The starting design is a 113-residue nanobody (VHH) modelled against an HPr domain-containing protein from Clostridia.

Target sequence: MEHKFITFQNTQQIIQFVNMVNKLDFDVDAKYGSRVVDAKSILGVISLASYKTIEVIFHSDADCNPQINKIFDLAS

Starting design: DVQLVESGGGLVQPGGSLRLSCAASESISSMKLMAWYRQGPGEQRELVAVILSSGFTLYADSVKGRFTISRDNAKNMVYLLMSNLRPEDTAVYYCNRDGQEPWGQGTQVTVSS

In silico complex, binder last:
Amino acid sequence: MEHKFITFQNTQQIIQFVNMVNKLDFDVDAKYGSRVVDAKSILGVISLASYKTIEVIFHSDADCNPQINKIFDLAS
Amino acid sequence: DVQLVESGGGLVQPGGSLRLSCAASESISSMKLMAWYRQGPGEQRELVAVILSSGFTLYADSVKGRFTISRDNAKNMVYLLMSNLRPEDTAVYYCNRDGQEPWGQGTQVTVSS
């Protein structure tokens, strides 16, 4: 399980993020405070994707960090 | 179960245009989000366009400025107008409600000279 943080700069990054997360074969959650949504859900991510930093939780059993790091390179 | 039926695909030359249609079995006015996805040969399905019930739209960078998603609540239809098509747009196109099962059969778009 790996935790990362992201703040989206524009709507294209939201679409790119959701596309990349949907290619992962494990569950991914997005969290802000007590709100948790499925990070593979477009509507879920949009609901958290205002100008706030959100937490992203990758429920991976293995070291798959290259895919995760690539997602966050786009956001940085 | 909501059934979504895609149509309007075909063979088109580069630079050409197509309009895809998505017919829903239930009222789309209650659906907060409708989207188009595509899956190219040997590729995973990817999101290309989104329309919210508010009318707000989002596009993948690869199709921005060329594709337009729209909805017609009265006709229970979602559309994807594709212009200036390129060979890399070749894919099966799917309409969906946020990546939820079940997926439709899709409609094939082939961009080839």
């Amino acid at each position: 399980m790996e935790h990362k943080f992201i703040t989206f700069q524009n709507t294209q990054q939201i679409i790119q993020f959701v596309n990349m997360v949907n290619k992962l074969d494990f569950d991914v959650d997005a969290k802000y405070g007590s709100r948790v949504v499925d990070a593979k859900s477009i509507l879920g991510v949009i609901s958290l994707a205002s100008y706030k930093t959100i937490e992203v939780i990758f429920h991976s059993d293995a070291d798959c960090n290259p895919q995760i790091n690539k997602i966050f390179d786009l956001a940085s | 179960d909501v059934q979504l039926v895609e149509s309007g695909g075909g063979l088109v030359q580069p630079g050409g245009s197509l309009r895809l249609s998505c017919a829903a079995s239930e009222s789309i006015s209650s659906m907060k989000l409708m989207a188009w996805y595509r899956q190219g040969p040997g590729e995973q399905r990817e999101l290309v366009a989104v329309i919210l019930s508010s009318g707000f739209t989002l596009y993948a960078d690869s199709v921005k400025g060329r594709f337009t998603i729209s909805r017609d609540n009265a006709k229970n239809m979602v559309y994807l107008l594709m212009s200036n098509l390129r060979p890399e747009d070749t894919a099966v196109y799917y309409c969906n409600r946020d990546g939820q099962e079940p997926w439709g059969q899709g409609t094939q778009v082939t961009v080839s000279s």

All structures here are predicted, and every outcome is computed from the modelled interface rather than measured. Numbering runs sequentially along each chain, not by an antibody scheme, and all changes are in the binder.

The nanobody sits on a largely hydrophobic patch formed by target Thr11, Ile15, Ile42, Leu43 and Ile46. It covers this with Lys32 and Leu33 of CDR1, Val50, Leu52, Phe56 and Leu58 of CDR2, and framework Leu47. Asp98 of CDR3 hydrogen-bonds to target Ser41 and the adjoining backbone, while framework Gln44 and Lys64 meet target Lys23 and Gln12, respectively.

## Variant 1: L58Y+D98Q

Binder Leu58 lies against target Thr11, Ile15 and Ile46, and binder Asp98 hydrogen-bonds to target Ser41 and the Ile42 and Leu43 backbone. With L58Y+D98Q, predicted binding deteriorates sharply versus the starting design. No reliable binding geometry emerges, and either the bulky ring or the lost charge could be responsible.

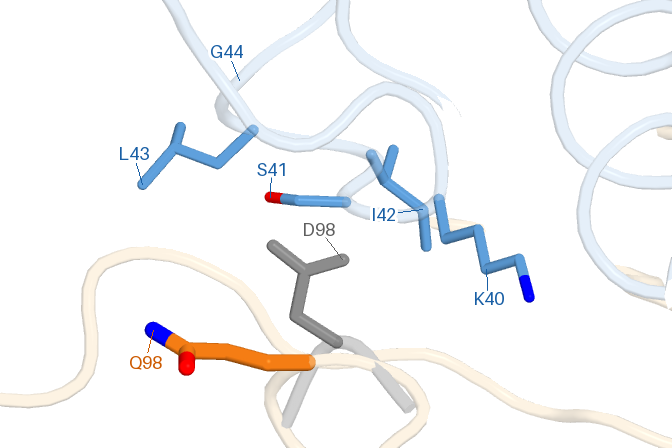
D98Q overlaid on the earlier pose near target Ser41, Ile42 and Leu43, with the old side chain gray, the new one orange and target residues blue. In every panel, a dashed line is a polar contact in that particular model; the discussion ignores those that don't recur across predictions.

## Variant 2: V50I+L58F

This pair enlarges binder Val50, which contacts target Ile42, and makes binder Leu58 aromatic. Modelled binding is far weaker than that of the starting design. The nanobody's placement becomes uncertain; since both side chains stay hydrophobic, crowding is a plausible cause.

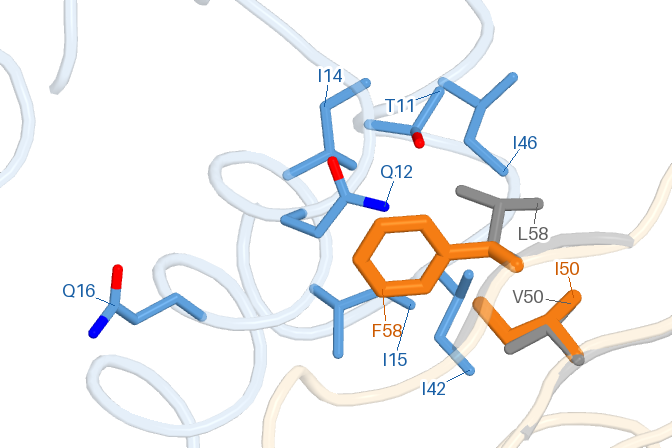
V50I+L58F overlaid on the earlier pose, with target Thr11, Ile15, Ile42 and Ile46.

## Variant 3: L52G+Y59L

Binder Leu52 rests on target Ile46, while binder Tyr59 only grazes target Gln12 and Ile15. L52G+Y59L is predicted to reduce affinity greatly. The complex is poorly defined, perhaps because glycine leaves Ile46 uncovered, though the two changes cannot be separated.

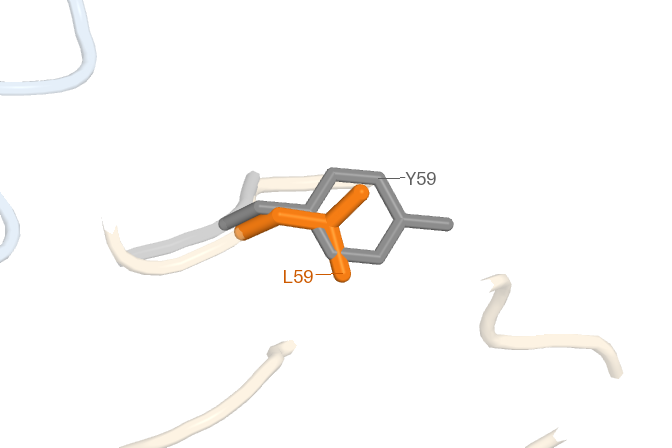
Y59L overlaid on the earlier pose, with no target residue close enough to draw.

## Variant 4: L52P+L58T

Proline and threonine replace the two CDR2 leucines that share target Ile46. Together they severely weaken the modelled interaction. No dependable pose remains: proline may distort the loop, and threonine offers less hydrophobic surface.

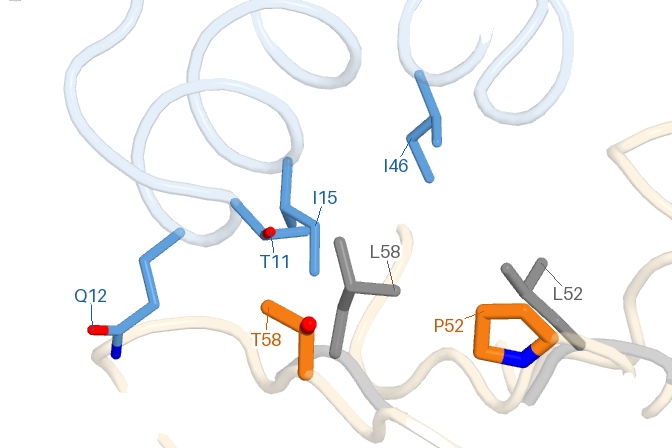
L52P+L58T with target Thr11, Gln12, Ile15 and Ile46.

## Variant 5: L52K

Lysine replaces binder Leu52 beside target Ile46, and expected binding goes down steeply. The model cannot place the binder with confidence, probably because a charge is costly against this nonpolar surface.

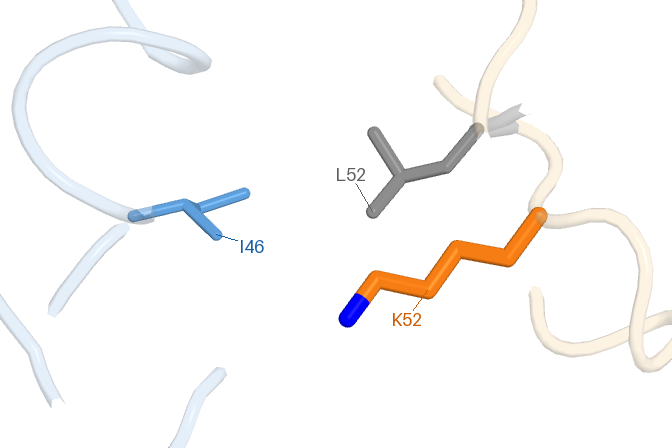
L52K beside target Ile46.

## Variant 6: L52Y

The same leucine on target Ile46 now becomes tyrosine. Predicted binding deteriorates greatly, again without a settled pose. Along with the lysine result, this suggests that the site prefers a moderately sized aliphatic side chain.

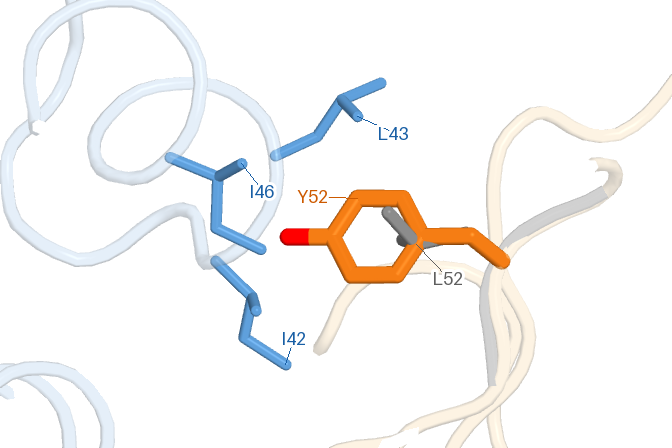
L52Y overlaid on the earlier pose, with target Ile42, Leu43 and Ile46.

## Variant 7: L58I

L58I moves the branch point of the side chain touching target Thr11, Ile15 and Ile46. Computed binding is on par with that of the starting design, which is retained. Binder Ile58 keeps the Thr11 and Ile15 contacts but loses Ile46, so similar size and hydrophobicity appear sufficient here.

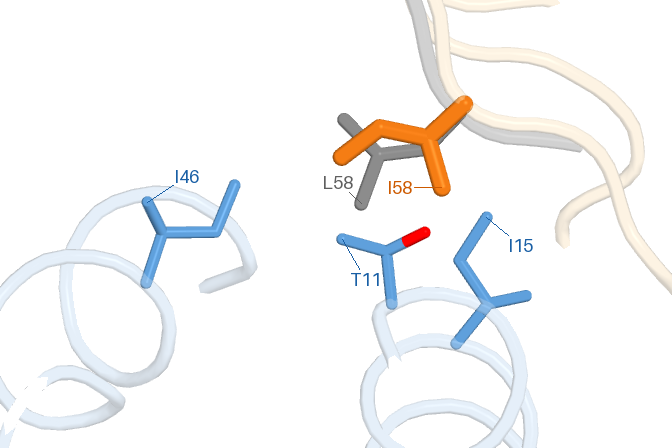
L58I with target Thr11, Ile15 and Ile46.

## Variant 8: Y59N+D98I

This variant replaces binder Tyr59, at the fringe of target Gln12 and Ile15, and binder Asp98, the partner of target Ser41. The pair is strongly affinity-reducing in the prediction, and no clear docking emerges. Isoleucine cannot make aspartate's side-chain hydrogen bonds, a likely cost, although Y59N may contribute.

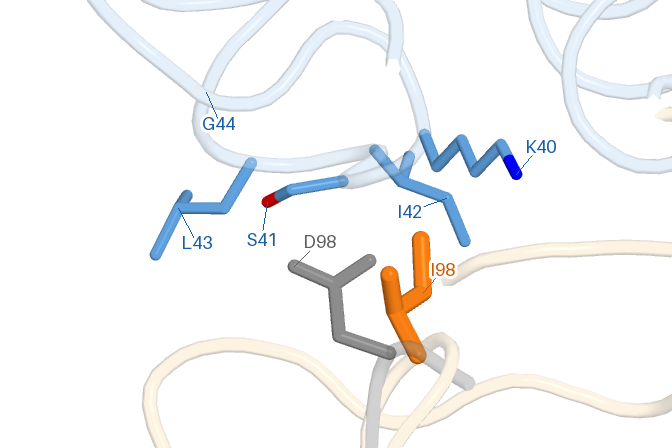
D98I overlaid on the earlier pose, with target Lys40 through Gly44.

## Variant 9: L33G+F56K

Binder Leu33 presses against target Ile42 and Leu43, and binder Phe56 against target Thr11. L33G+F56K greatly strengthens the predicted interaction, and both changes carry forward in the best design so far.

Binder Gly33 and Lys56 only skim target Leu43 and Thr11, respectively, and binder Lys32 loses its close contact with Leu43. These thinner contacts do not explain the gain. Glycine may relieve crowding, or lysine may suit an exposed edge, but neither is tested alone.

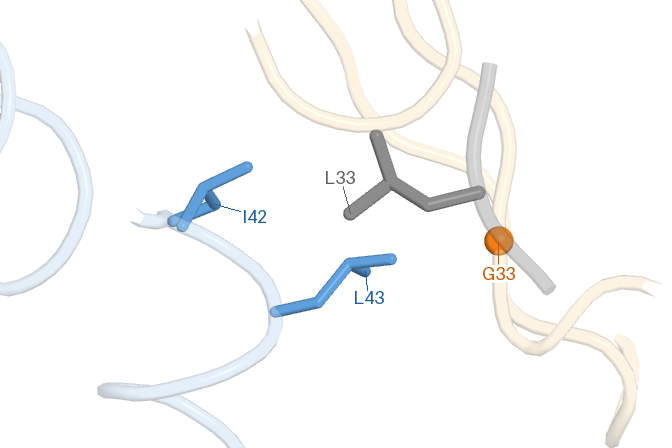
L33G with target Ile42 and Leu43.

## Variant 10: G33N

G33N adds a polar side chain where binder Gly33 just reaches target Leu43. Modelled binding goes down sharply from the best design so far. The pose becomes uncertain, suggesting that asparagine is too large or too polar here, or that the loop needs glycine's flexibility.

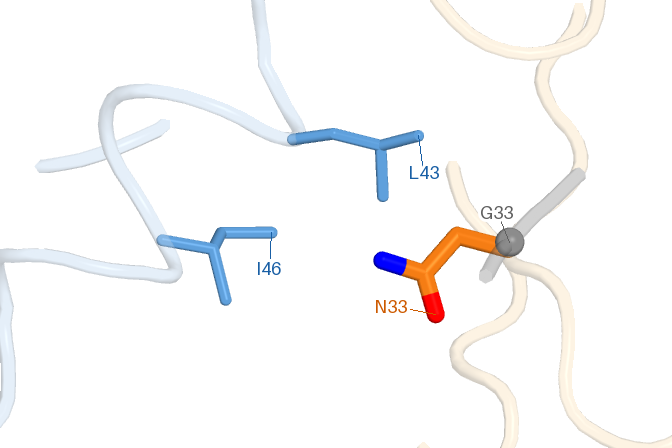
G33N with target Leu43 and Ile46.

## Variant 11: L58P

Proline replaces binder Leu58 over target Thr11, Ile15 and Ile46. Predicted binding deteriorates severely. Of those contacts only Ile15 survives, and a new hydrogen bond from binder Asp61 to target Gln12 apparently cannot offset the lost coverage or possible backbone strain.

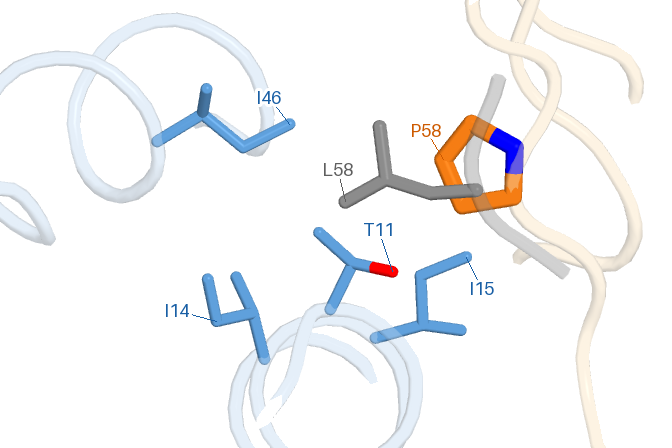
L58P with target Thr11, Ile14, Ile15 and Ile46.

## Variant 12: K32S+Y59F

Binder Lys32 brushes target Leu43, and binder Tyr59 brushes target Gln12 and Ile15. With K32S+Y59F, computed binding is weaker than that of the best design so far. Both new residues keep the same faint contacts, which leaves the decline unexplained.

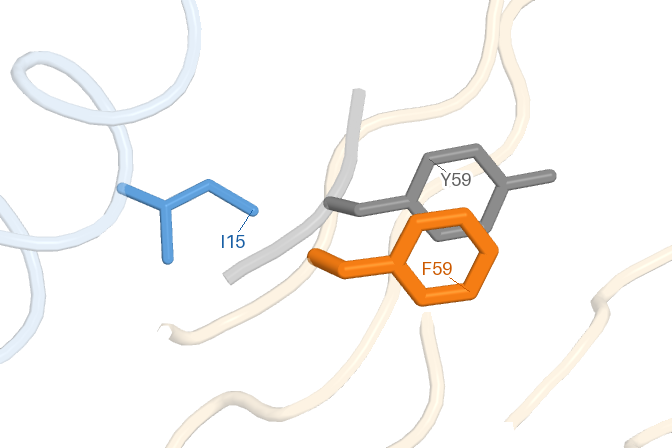
Y59F beside target Ile15.

## Variant 13: K32R+L58I

Arginine replaces binder Lys32 at the edge of target Leu43, and isoleucine replaces binder Leu58 on target Thr11, Ile15 and Ile46. The combination is predicted to reduce affinity. Binder Arg32 now sits against target Leu43 and binder Ile58 keeps all three partners, so the contacts offer no clear reason.

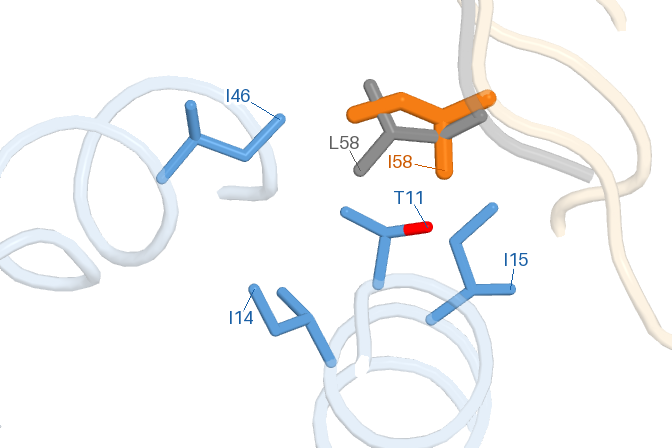
L58I with target Thr11, Ile14, Ile15 and Ile46.

## Variant 14: K32R+G33P

Binder Lys32 and Gly33 both touch target Leu43 lightly. K32R+G33P greatly weakens the modelled interaction and leaves no trustworthy pose. A need for glycine at position 33 would fit both this and G33N, although proline's effect is not isolated.

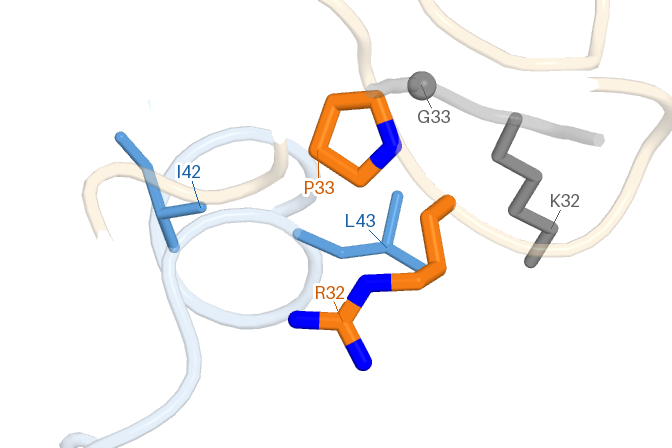
K32R+G33P with target Ile42 and Leu43.

## Variant 15: R97Y

Arg97 in CDR3 has only marginal contact with target Leu43. When it becomes tyrosine, expected binding goes down steeply. Binder Tyr97 does lie against Leu43, so the cost may come from elsewhere, perhaps a role for arginine in loop shape or charge balance.

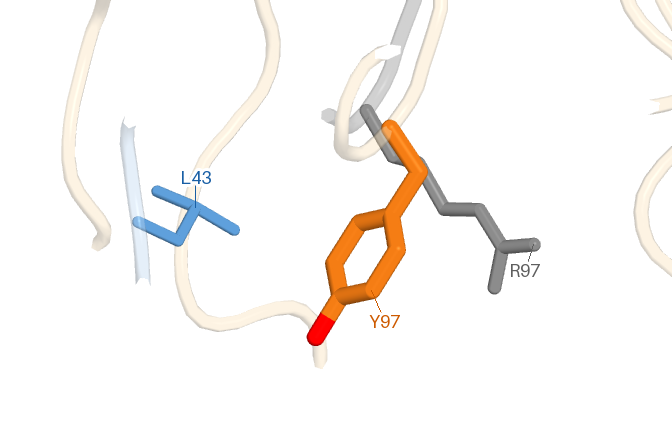
R97Y beside target Leu43.

## Variant 16: D98W

Tryptophan replaces binder Asp98, which hydrogen-bonds to target Ser41 and the Ile42 and Leu43 backbone. Predicted binding deteriorates drastically, with no well-defined complex. Aspartate probably caps the start of a target helix, where free backbone NH groups favor a small, negative acceptor. That would also fit the variants containing D98Q and D98I.

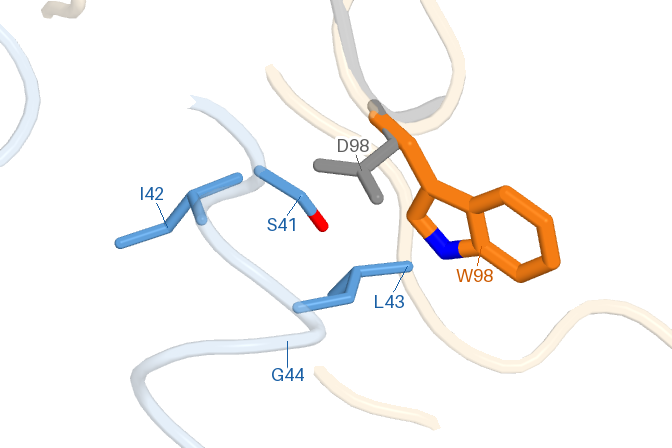
D98W overlaid on the earlier pose, with target Ser41 through Gly44.

## Variant 17: K56S

K56S shortens binder Lys56, which grazes target Thr11. Modelled binding is weaker than that of the best design so far. Serine makes no persistent target contact, so lysine's reach or charge may be useful even at this edge.

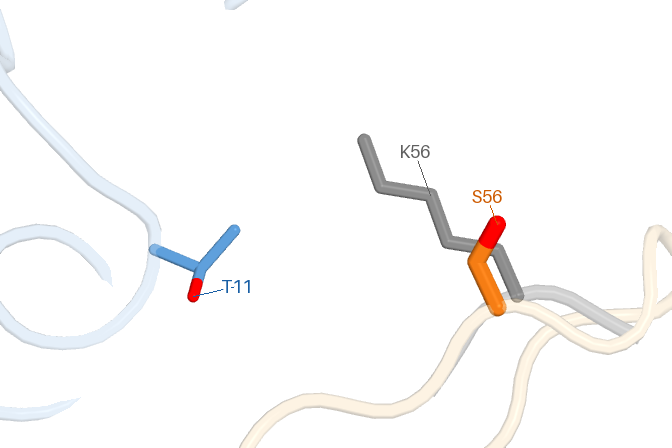
K56S beside target Thr11.

## Variant 18: G99R+E101R

Neither Gly99 nor Glu101 in CDR3 touches the target consistently. G99R+E101R is predicted to enhance affinity, and both changes join the best design so far.

Binder Arg99 lies against target Asn22 and hydrogen-bonds to it, while binder Arg101 finds no lasting partner. The new contact is a plausible source of the gain, but the pair also makes the loop more positive, and the credit cannot be divided.

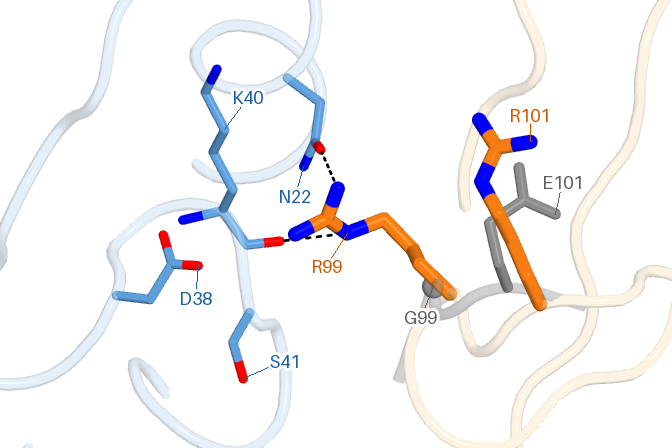
G99R+E101R with target Asn22, Asp38, Lys40 and Ser41.

## Variant 19: L58M

Binder Leu58 now contacts target Thr11, Ile14, Ile15 and Ile46. L58M strengthens the predicted interaction and is kept. Methionine meets the same residues, so its flexible, unbranched chain may simply fit among them more comfortably.

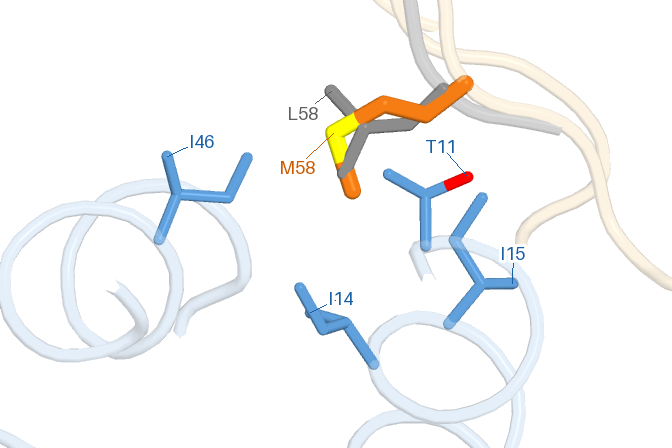
L58M with target Thr11, Ile14, Ile15 and Ile46.

## The resulting design

The best design overall is variant 19, carrying L33G+F56K+L58M+G99R+E101R. Its predicted binding is far better than that of the starting design, and its interface is modelled with confidence.

Final sequence: DVQLVESGGGLVQPGGSLRLSCAASESISSMKGMAWYRQGPGEQRELVAVILSSGKTMYADSVKGRFTISRDNAKNMVYLLMSNLRPEDTAVYYCNRDRQRPWGQGTQVTVSS

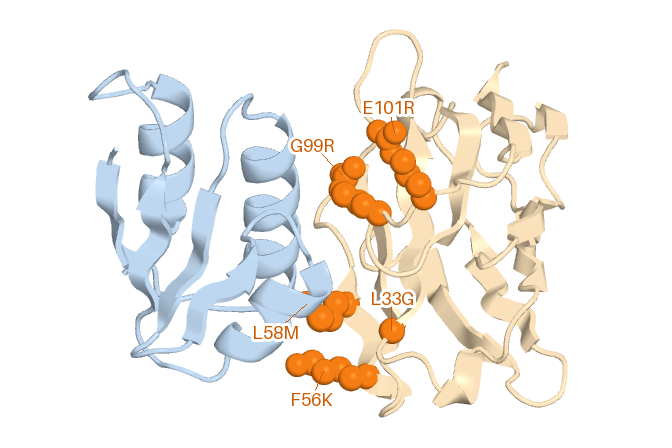
The whole final complex, with the target pale blue, the binder pale orange and side chains that differ from the start as orange spheres.

## What this target wants

The predictions favor aliphatic side chains over the target's hydrophobic patch. Binder Leu52 covers target Ile46, and binder Met58 spans target Thr11, Ile14, Ile15 and Ile46, with leucine or isoleucine as workable alternatives at 58. Binder Leu47, never varied, contacts target Ile15 and Ile42 and makes a backbone hydrogen bond to target Asn19. Framework Asp61 and Lys64, also untested, meet target Gln12.

For polar contacts, they favor binder Asp98 against target Ser41 and the adjoining backbone, and a long hydrogen-bond donor, binder Arg99, reaching target Asn22, tested only together with E101R. They also favor glycine at binder position 33, lysine at 56 and arginine at 97, although these touch the target very little.

The predictions argue against lysine or tyrosine at binder position 52, proline at 58, asparagine at 33 and giving up the aspartate at 98. Aromatic rings at 58 and proline at 33 are suspect, though seen only in paired changes. Extra contact alone is a poor guide: both variants that gain a close contact with target Leu43 are predicted to bind more weakly.